An antibody Fv against a septum formation family protein

The target was a septum formation family protein from Humibacillus xanthopallidus, possibly a single domain of it. Every structure and outcome here was computed, not measured, with each effect judged by how a predictive model scored the interface.

Target sequence: MLYITVVDCSATHDAEVTLRALLTGTRKWPGDDAVDAAAEARCNAAFASYVGVPFEQSRLETDFYTTDRTGWSAGDRRLICLVYDPDNTSLTRSLRGSHL

Starting Fv: VH: QVQLVESGGGLVKPGGSLRLSCVSSGFFSERATLSWVRQAPGGGLEWVANIYVKNDKTYYVDSVKGRFTSSRDNTKNSLFLQLNSLRAEDTGIYYCTRIKSKHINWGQGTLVTVSS VL: DVVLTQSPLSLPVILGQPASISCRSSQSLLDSNGDTYLNWFQQRPGQSPRRLIYKLSNRVSGVPERFSGSGSGTDFTLEISRVEAEDVGIYYCMQSLQGLYTFGQGTKVEIK

Backbone model:
């Protein structure tokens, strides 16, 4: 994620944060696949709320940042979900509620 | 939008080598699969190689194992395919592709001709 | 490698009528999360392939509603409810479960 723009038509951006959250789990590293699956589930739900349509029915894309094994062991559980338009990297309006 | 541009195709004799390059206009997500797909003249589509960006695991169709090597340079948004010990049956258009979730991007293709 | 077998390989169609293409996989395309990684591609003459359907039945944005995908286990179907002239081309099923992806042989659709 680069930054959040709340429909300021003068501000150019290429992605928007749809969710900042914490993943759950014990101190044991769950593995890359398990973390990605959990992140994907959270981010797809956040996408639907943010954009206004389910991910599978949208032309927009999602991506995310998660902690790694080292961060997990140190207590880092952060998840940042993003939405972006693969056809337009110079957005001047928010994707929130866009139903794209 | 993500655009993919292949280069490096050409005419080569059997046993020769070529190196194909694919440059992307955007970064490769860790959730993406980068691939090479070929199509022989008048023929169908064949996946040649996959690279999973997350862990760089790379897979090849059996007919090219030991002869072709695919790699990437994330700092240059580039995908490569080294073609060694080329055979006539390797002739075709080679596309690079990027698959992430529901989106796929194709290049325009680069022609490889293996002929005496 | 996962082998995908399409039938028929040649499909003459009549404008306005339904058309159907079958695809059979040598192994299940279902993953542990319940998703089925079967895709359908269309290649019009002189063009790069485009994906019509992903994860069994999800239409890619912009793909007409007359295209639908279905199936279970190892048997899959692409249906065109009413064929239009622009639907001519070669259709491929494709699996993206893991490892190296694979295509079916292709089905050439042409107007009768």
């Amino acid at each position: 994620m680069l930054y959040i723009t709340v429909v300021d038509c003068s501000a150019t951006h290429d992605a928007e944060v749809t969710l900042r959250a914490l993943l759950t789990g014990t101190r044991k590293w769950p593995g890359d696949d398990a973390v990605d699956a959990a992140a994907e589930a959270r981010c797809n739900a956040a996408f639907a709320s943010y954009v206004g349509v389910p991910f599978e029915q949208s032309r927009l894309e999602t991506d995310f940042y998660t902690t790694d094994r080292t961060g997990w062991s140190a207590g880092d559980r952060r998840l940042i979900c993003l939405v972006y338009d693969p056809d337009n990297t110079s957005l001047t309006r928010s994707l929130r509620g866009s139903h794209l | 939008q993500v655009q993919l541009v292949e280069s490096g195709g050409g005419l080569v004799k059997p046993g020769g080598s070529l190196r194909l390059s694919c440059v992307s206009s955007g970064f490769f997500s860790e959730r993406a699969t980068l691939s090479w797909v070929r199509q022989a003249p008048g023929g169908g589509l064949e996946w040649v190689a996959n690279i999973y960006v997350k862990n760089d695991k790379t897979y090849y169709v059996d007919s090219v194992k030991g002869r072709f090597t695919s790699s990437r340079d994330n700092t240059k948004n580039s995908l490569f395919l080294q073609l060694n010990s080329l055979r006539a049956e390797d002739t075709g258009i080679y596309y690079c592709t990027r698959i992430k979730s529901k989106h796929i991007n194709w290049g325009q293709g680069t022609l490889v001709t293996v002929s005496s | 490698d996962v082998v995908l077998t399409q039938s028929p390989l040649s499909l003459p169609v009549i404008l306005g009528q339904p058309a159907s293409i079958s695809c059979r996989s040598s192994q299940s395309l279902l993953d542990s999360n319940g998703d089925t990684y079967l895709n359908w591609f269309q290649q019009r003459p002189g063009q790069s392939p485009r994906r019509l359907i992903y994860k069994l039945s999800n239409r890619v944005s912009g793909v007409p509603e007359r295209f639908s995908g279905s199936g279970s286990g190892t048997d899959f179907t692409l249906e065109i409810s009413r064929v239009e002239a622009e639907d001519v081309g070669i259709y491929y099923c494709m699996q993206s479960l893991q490892g190296l992806y694979t295509f079916g042989q292709g089905t050439k659709v042409e107007i009768k």

Heavy and light chain residues carry the prefixes H: and L:, and target residues carry none. Numbering is sequential along each chain and follows no antibody scheme.

The starting design lay across an acidic strand running from Glu61 to Tyr65. In CDR-H3, H:Lys100 formed a salt bridge with Glu61, H:His103 hydrogen-bonded to the same residue, and H:Lys102 bonded to the backbone of Phe55, Ser58 and Leu60. In CDR-H1, H:Ser29 bonded to Asp63 and H:Arg31 rested on Phe64. The light chain touched Glu56 and Arg59. Each mutant was compared with the baseline, the best design up to that point.

The first mutant combined H:Gly26Thr, H:Lys100His, H:His103Thr and L:Asn58Lys, and its predicted binding was stronger. H:His100 gave up the lysine's salt bridge but packed against Asp63 and Tyr84, hydrogen-bonding to the latter. H:Thr103 kept a bond to Glu61, H:Thr26 reached Thr89, and L:Lys58 turned a glancing contact with Glu56 into a salt bridge. No single swap could be credited, and all four entered the baseline.

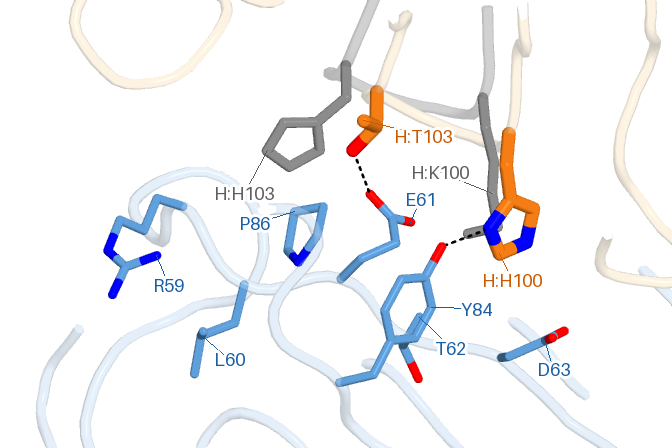
H:Lys100His and H:His103Thr near Glu61, Asp63, Tyr84 and Pro86, with old side chains gray, new ones orange and target residues blue. The close-ups each come from a single predicted structure, whose polar contacts are dashed; the discussion ignores those that don't recur across predictions.

H:Thr103Phe with L:Tyr54Gln ranked lower. The phenyl ring lay against Arg59, Leu60 and Glu61 but could not replace the threonine's hydrogen bond to Glu61, while L:Gln54 lost the tyrosine's bond to Glu56. The Fv also shifted on the target. Either missing bond may have mattered, and neither swap was kept.

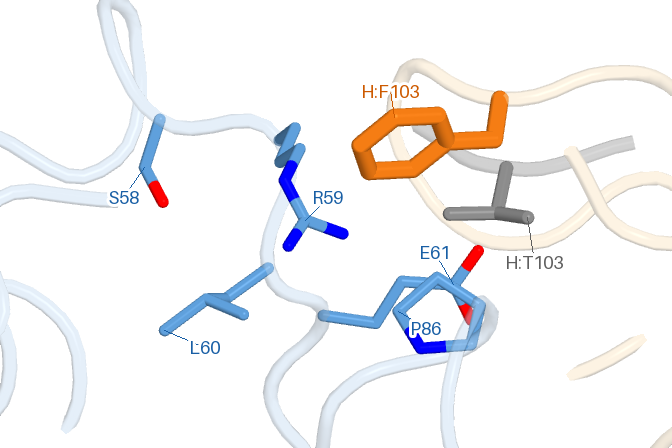
H:Thr103Phe beside Arg59, Leu60, Glu61 and Pro86.

Pairing H:Arg31His with H:Ile99Asp brought a predicted gain. The arginine had formed a salt bridge with Asp63 and bonded to the Phe64 backbone. The histidine instead bonded to Asp63 through both side chain and backbone, and packed on both residues. Position H:99 made no lasting target contact in either form, although nearby H:Arg98 gained a bond to Tyr84 and H:Lys102 a backbone bond to Glu61. The compact ring may have fitted the strand better, or the aspartate may have acted indirectly. Both were carried forward.

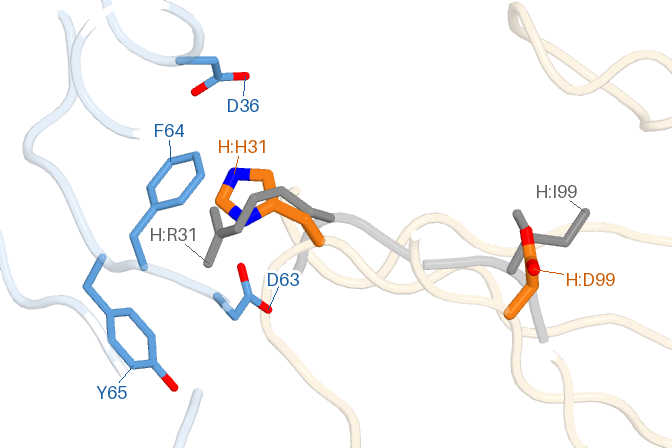
H:Arg31His and H:Ile99Asp, shown with Asp36, Asp63, Phe64 and Tyr65.

With H:Phe27Arg and H:Ser101Thr, predicted binding was far weaker. The phenylalanine in CDR-H1 had covered Asp14, Ala15 and Tyr84, whereas the arginine made only a salt bridge with Asp14. H:Thr101 gained contacts with Phe55 and Glu61, but H:Arg98 lost Tyr84, H:His100 lost Asp63, and L:Asp35 came close to the like-charged Glu40. The new polar contacts apparently did not repay the disturbance around Tyr84, and the pair was dropped.

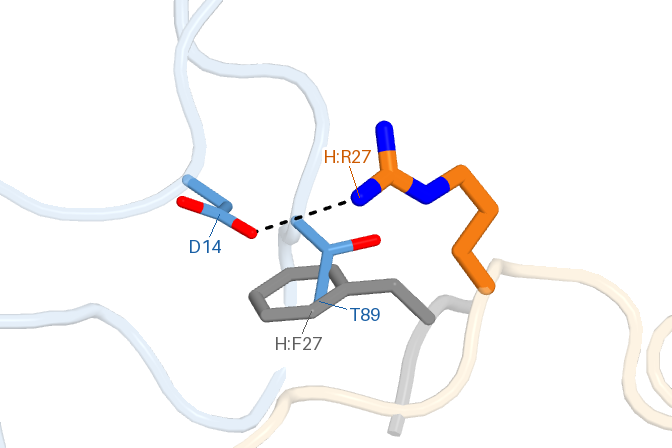
H:Phe27Arg with Asp14 and Thr89, the old binder laid onto the new pose.

H:Thr103Asp alone was predicted to be harmful. The threonine had bonded to Glu61 through both backbone and side chain while packing on Glu61 and Pro86. Aspartate kept only the backbone bond and set a negative charge near Asp87. A carboxylate cannot donate a hydrogen bond as a hydroxyl does, which probably suited this acidic patch poorly. Threonine stayed.

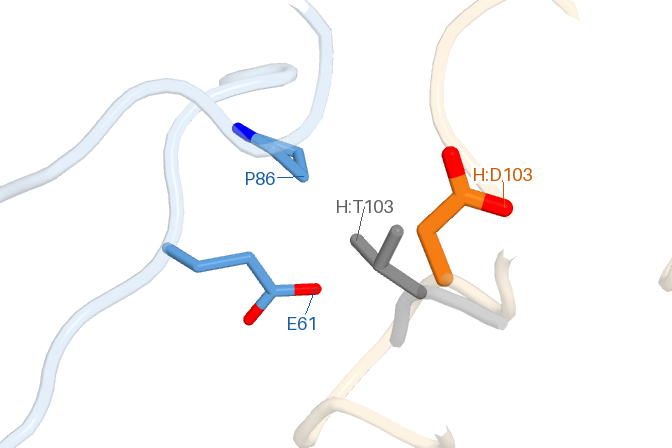
H:Thr103Asp between Glu61 and Pro86.

H:Thr103Ile produced a large predicted loss and was set aside. Isoleucine branches like threonine but lacks its hydroxyl. The backbone bond to Glu61 survived, while the side-chain bond and the packing on Glu61 and Pro86 disappeared. This suggested that the site needed a small polar group, and that similar branching was not enough.

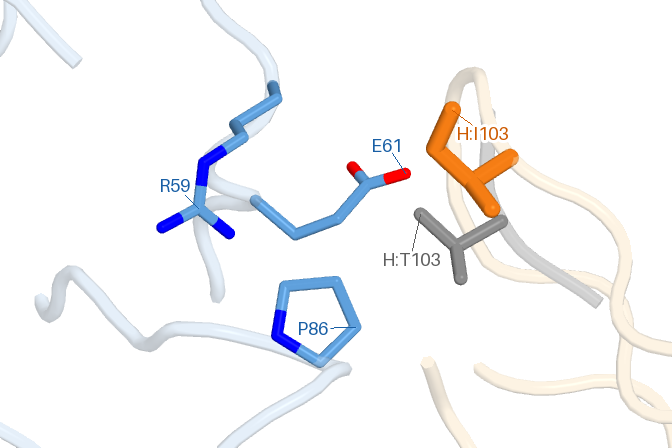
H:Thr103Ile with Arg59, Glu61 and Pro86.

A mutant carrying H:His31Val, H:Lys102Tyr, H:Asn105Lys and L:Lys58Asp was far inferior by the score. The model could not place it reliably, so its contacts could not be read. The swaps removed the side chains that bonded to Asp63 and to the backbone from Phe55 to Leu60, and reversed the charge facing Glu56. H:Asn105 had only grazed Pro86. Blame could not be divided among the four, and none was adopted.

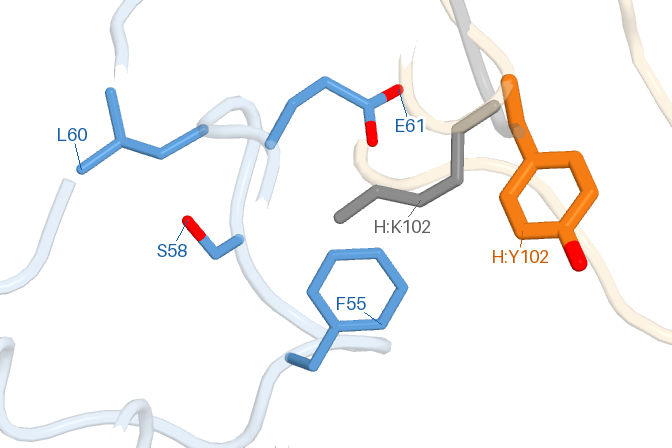
H:Lys102Tyr with Phe55, Ser58, Leu60 and Glu61, the mutant laid onto the earlier design's pose.

H:Phe27Tyr together with H:Arg98Lys was predicted to be harmless, ranking about level with the baseline. Yet the tyrosine did not maintain the packing on Asp14, Ala15 and Tyr84, and the lysine lost the arginine's bond to Tyr84. The contacts did not explain this tolerance, though it suggested that neither interaction was indispensable. The baseline was unchanged.

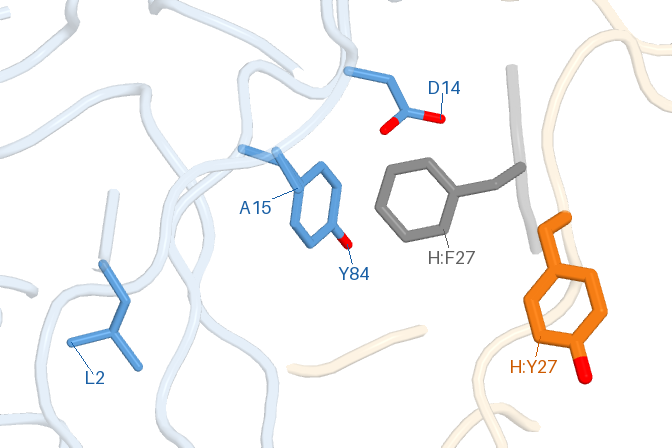
H:Phe27Tyr near the target's Leu2, Asp14, Ala15 and Tyr84.

Predicted binding weakened with H:Thr103Tyr. The tyrosine packed on Arg59 and Glu61 and bonded to the Arg59 backbone, but the side-chain bond to Glu61 and the Pro86 contact were gone. CDR-H1 also lost contacts with Thr89, Asp14 and Asp63. A hydroxyl at the end of a long ring evidently could not do the work of one held close to the backbone, and the swap was discarded.

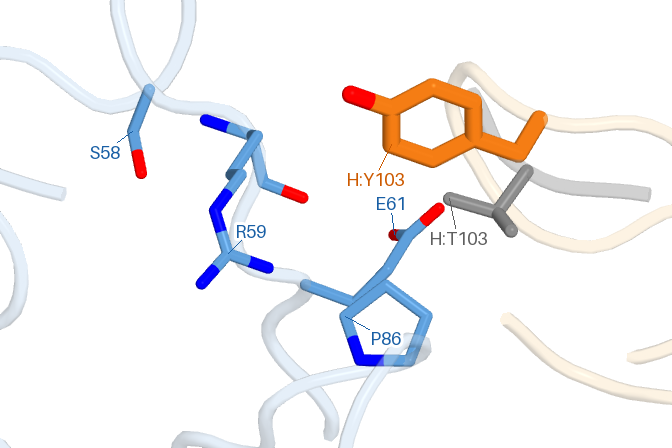
H:Thr103Tyr beside Ser58, Arg59, Glu61 and Pro86.

On its own, H:Lys102Tyr ranked far lower. The lysine had packed on Phe55 and Glu61 and bonded to the backbone of Phe55, Ser58 and Leu60, where a helix gives way to a loop. An ammonium group can donate to three carbonyl oxygens at once, which a phenol cannot. The tyrosine bonded to Glu40 instead, and contacts with Thr89, Asp14 and Tyr84 were lost elsewhere. The lysine, seemingly an anchor for the interface, was retained.

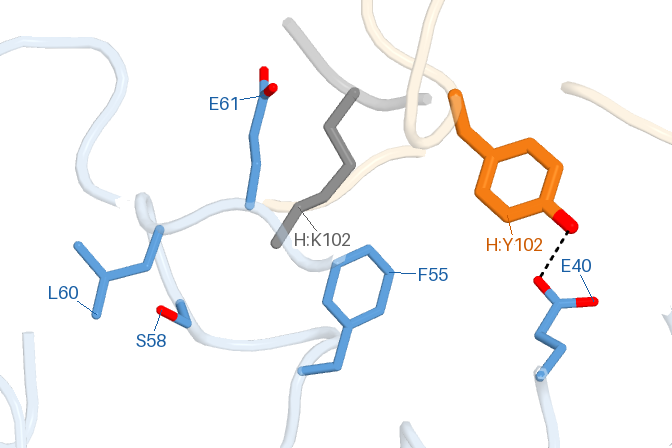
H:Lys102Tyr with Glu40, Phe55, Ser58, Leu60 and Glu61.

The combination of H:Phe27Met and H:Lys102Ala was predicted to be very harmful. Alanine still touched Phe55 but made none of the lysine's hydrogen bonds, methionine found no stable partner in place of the ring's packing, and the Fv moved. Although methionine's share was unknown, the result fitted a need for the lysine's charged tip, since a small replacement fared badly just as a bulky one had. Both swaps were rejected.

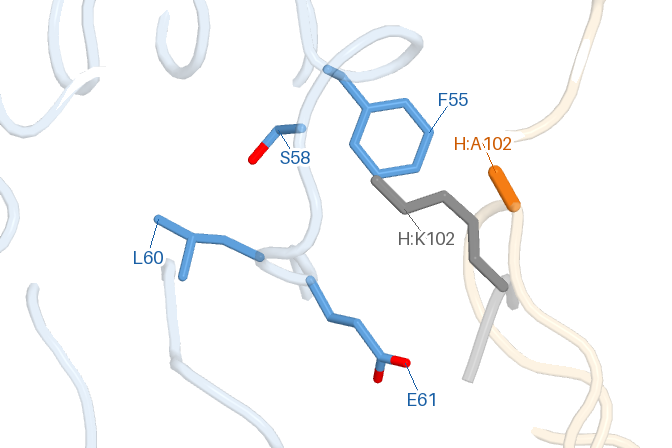
H:Lys102Ala with Phe55, Ser58, Leu60 and Glu61.

H:Asn105Leu was superior by the score and joined the baseline. Both residues, at the end of CDR-H3, merely brushed Pro86, and the only other difference was that H:Phe27 lost its packing on Asp14. The contacts offered no reason for the gain.

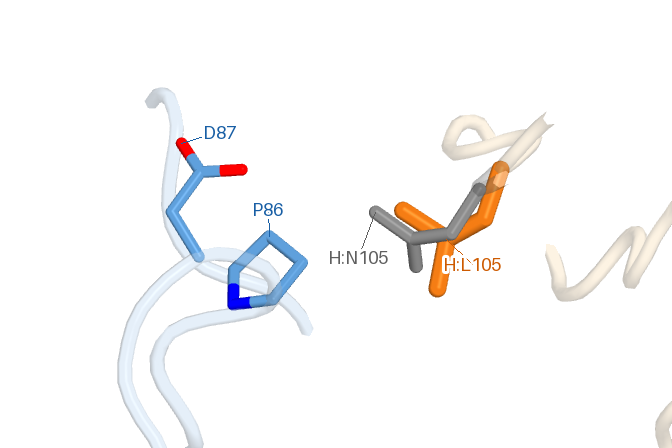
H:Asn105Leu near Pro86 and Asp87.

H:Phe28Glu ranked higher and was also carried forward. Neither residue held a contact with the target, but the surroundings rearranged. Framework residue H:Gln3 packed on Asp87 and bonded to its backbone, and H:Ser25 made a backbone bond to Thr89. Meanwhile H:Val2 left Pro86 and Asp87, and L:Ser61 left Arg59. The effect was probably indirect, perhaps through the way CDR-H1 and the start of the chain settled against this target loop.

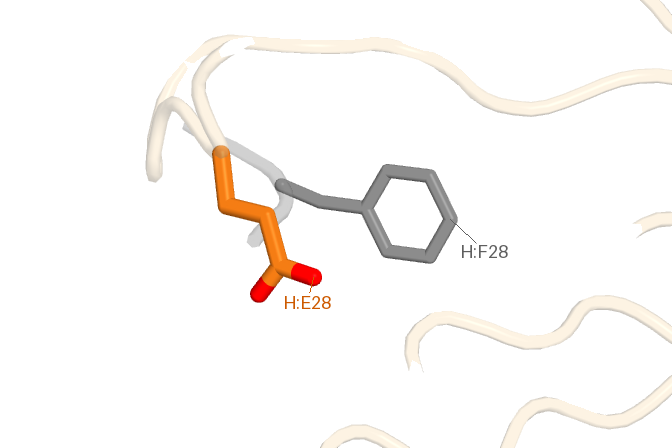
H:Phe28Glu, with no target residue close enough to be drawn.

Three reversions, H:Thr26Gly, H:His100Lys and L:Lys58Asn, were joined by H:Glu30Ile, and the result was a predicted loss. H:Lys100 regained its bonds to Glu61 and Thr62 at the expense of the histidine's contacts with Asp63 and Tyr84. Glycine lost the threonine's bond to the Pro86 backbone, asparagine lost the Glu56 salt bridge, and the H:Gln3 and H:Ser25 contacts lapsed. H:Ile30 packed on Tyr65 as the glutamate had. This supported the earlier swaps as a group without singling one out, and the baseline stood.

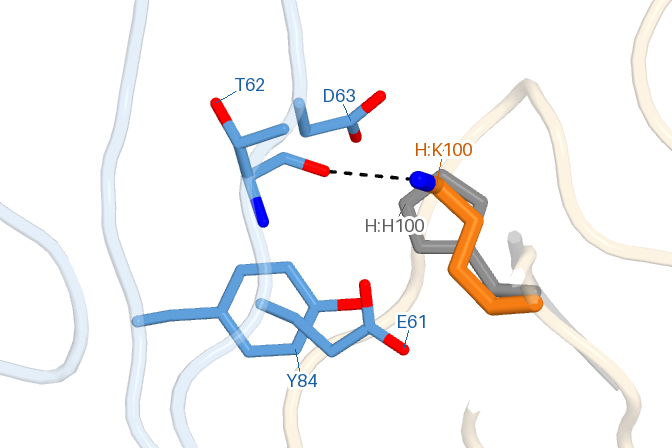
H:His100Lys among Glu61, Thr62, Asp63 and Tyr84.

The reversion H:Leu105Asn left predicted binding about the same. Where leucine had skimmed Pro86 and Asp87, asparagine bonded to the Pro86 backbone and to Asp87, while H:Thr26 lost its own bond to Pro86. These changes may have offset each other. Leucine remained, but its earlier advantage now looked uncertain or dependent on its neighbors.

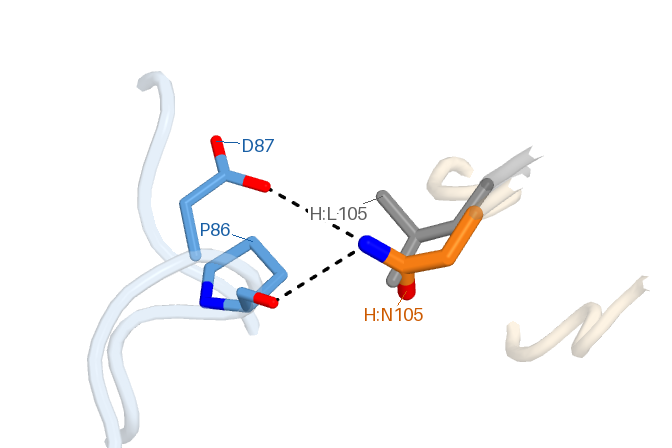
H:Leu105Asn beside Pro86 and Asp87.

A mutant with H:Phe27Leu, H:Ser29His, H:His31Arg and L:Tyr54Arg ranked far below the baseline and was not kept. H:Arg31 formed salt bridges with Asp36 and Asp63, L:Arg54 formed one with Glu56, and H:His29 retained the serine's bond to Asp63 while adding contacts with Tyr84. Against this, H:Leu27 scarcely reached Asp14 where the ring had covered four residues, and bonds from H:Thr26, H:Arg98 and L:Asn33 were lost. No one swap was isolated, but extra salt bridges clearly did not guarantee a predicted gain.

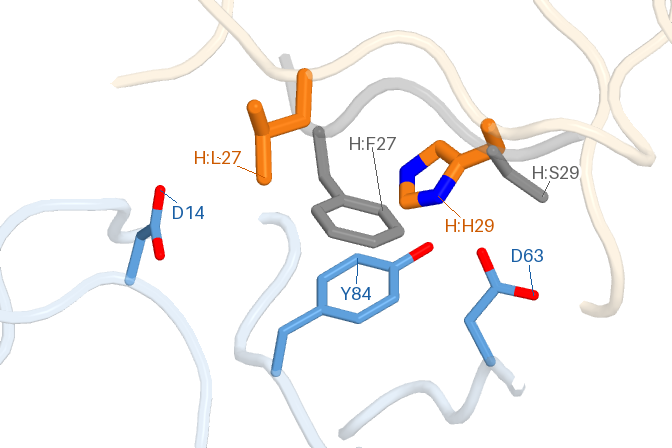
H:Phe27Leu and H:Ser29His with Asp14, Asp63 and Tyr84, the old binder laid onto the new pose.

The best design overall was the baseline reached with H:Phe28Glu. It also carried H:Gly26Thr, H:Arg31His, H:Ile99Asp, H:Lys100His, H:His103Thr, H:Asn105Leu and L:Asn58Lys. Its predicted binding was far stronger than that of the starting design, and its interface was modelled with confidence.

Final Fv: VH: QVQLVESGGGLVKPGGSLRLSCVSSTFESEHATLSWVRQAPGGGLEWVANIYVKNDKTYYVDSVKGRFTSSRDNTKNSLFLQLNSLRAEDTGIYYCTRDHSKTILWGQGTLVTVSS VL: DVVLTQSPLSLPVILGQPASISCRSSQSLLDSNGDTYLNWFQQRPGQSPRRLIYKLSKRVSGVPERFSGSGSGTDFTLEISRVEAEDVGIYYCMQSLQGLYTFGQGTKVEIK

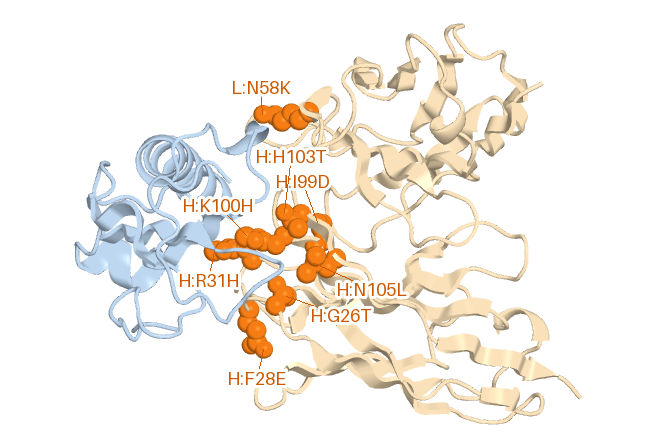
The whole final complex, with the target pale blue, the binder pale orange and the side chains that differ from the start as orange spheres.

The predictions favored a binder built around two CDR-H3 residues: lysine at H:102, bonding to the backbone of Phe55, Ser58 and Leu60, and a small hydrogen-bond donor, threonine, at H:103 against Glu61 and Pro86. With evidence only from combined swaps, they also favored histidines at H:31 and H:100 around Asp63, Phe64 and Tyr84, threonine at H:26, and lysine at L:58 opposite Glu56. An aromatic ring at H:27 seemed the safer choice, and glutamate at H:28 helped without touching the target, while H:105 accepted leucine or asparagine in the final setting. The predictions argued against replacing H:Lys102, against acidic, hydrophobic or bulky aromatic residues at H:103, and against adding arginines to this acidic surface at the cost of existing packing and hydrogen bonds.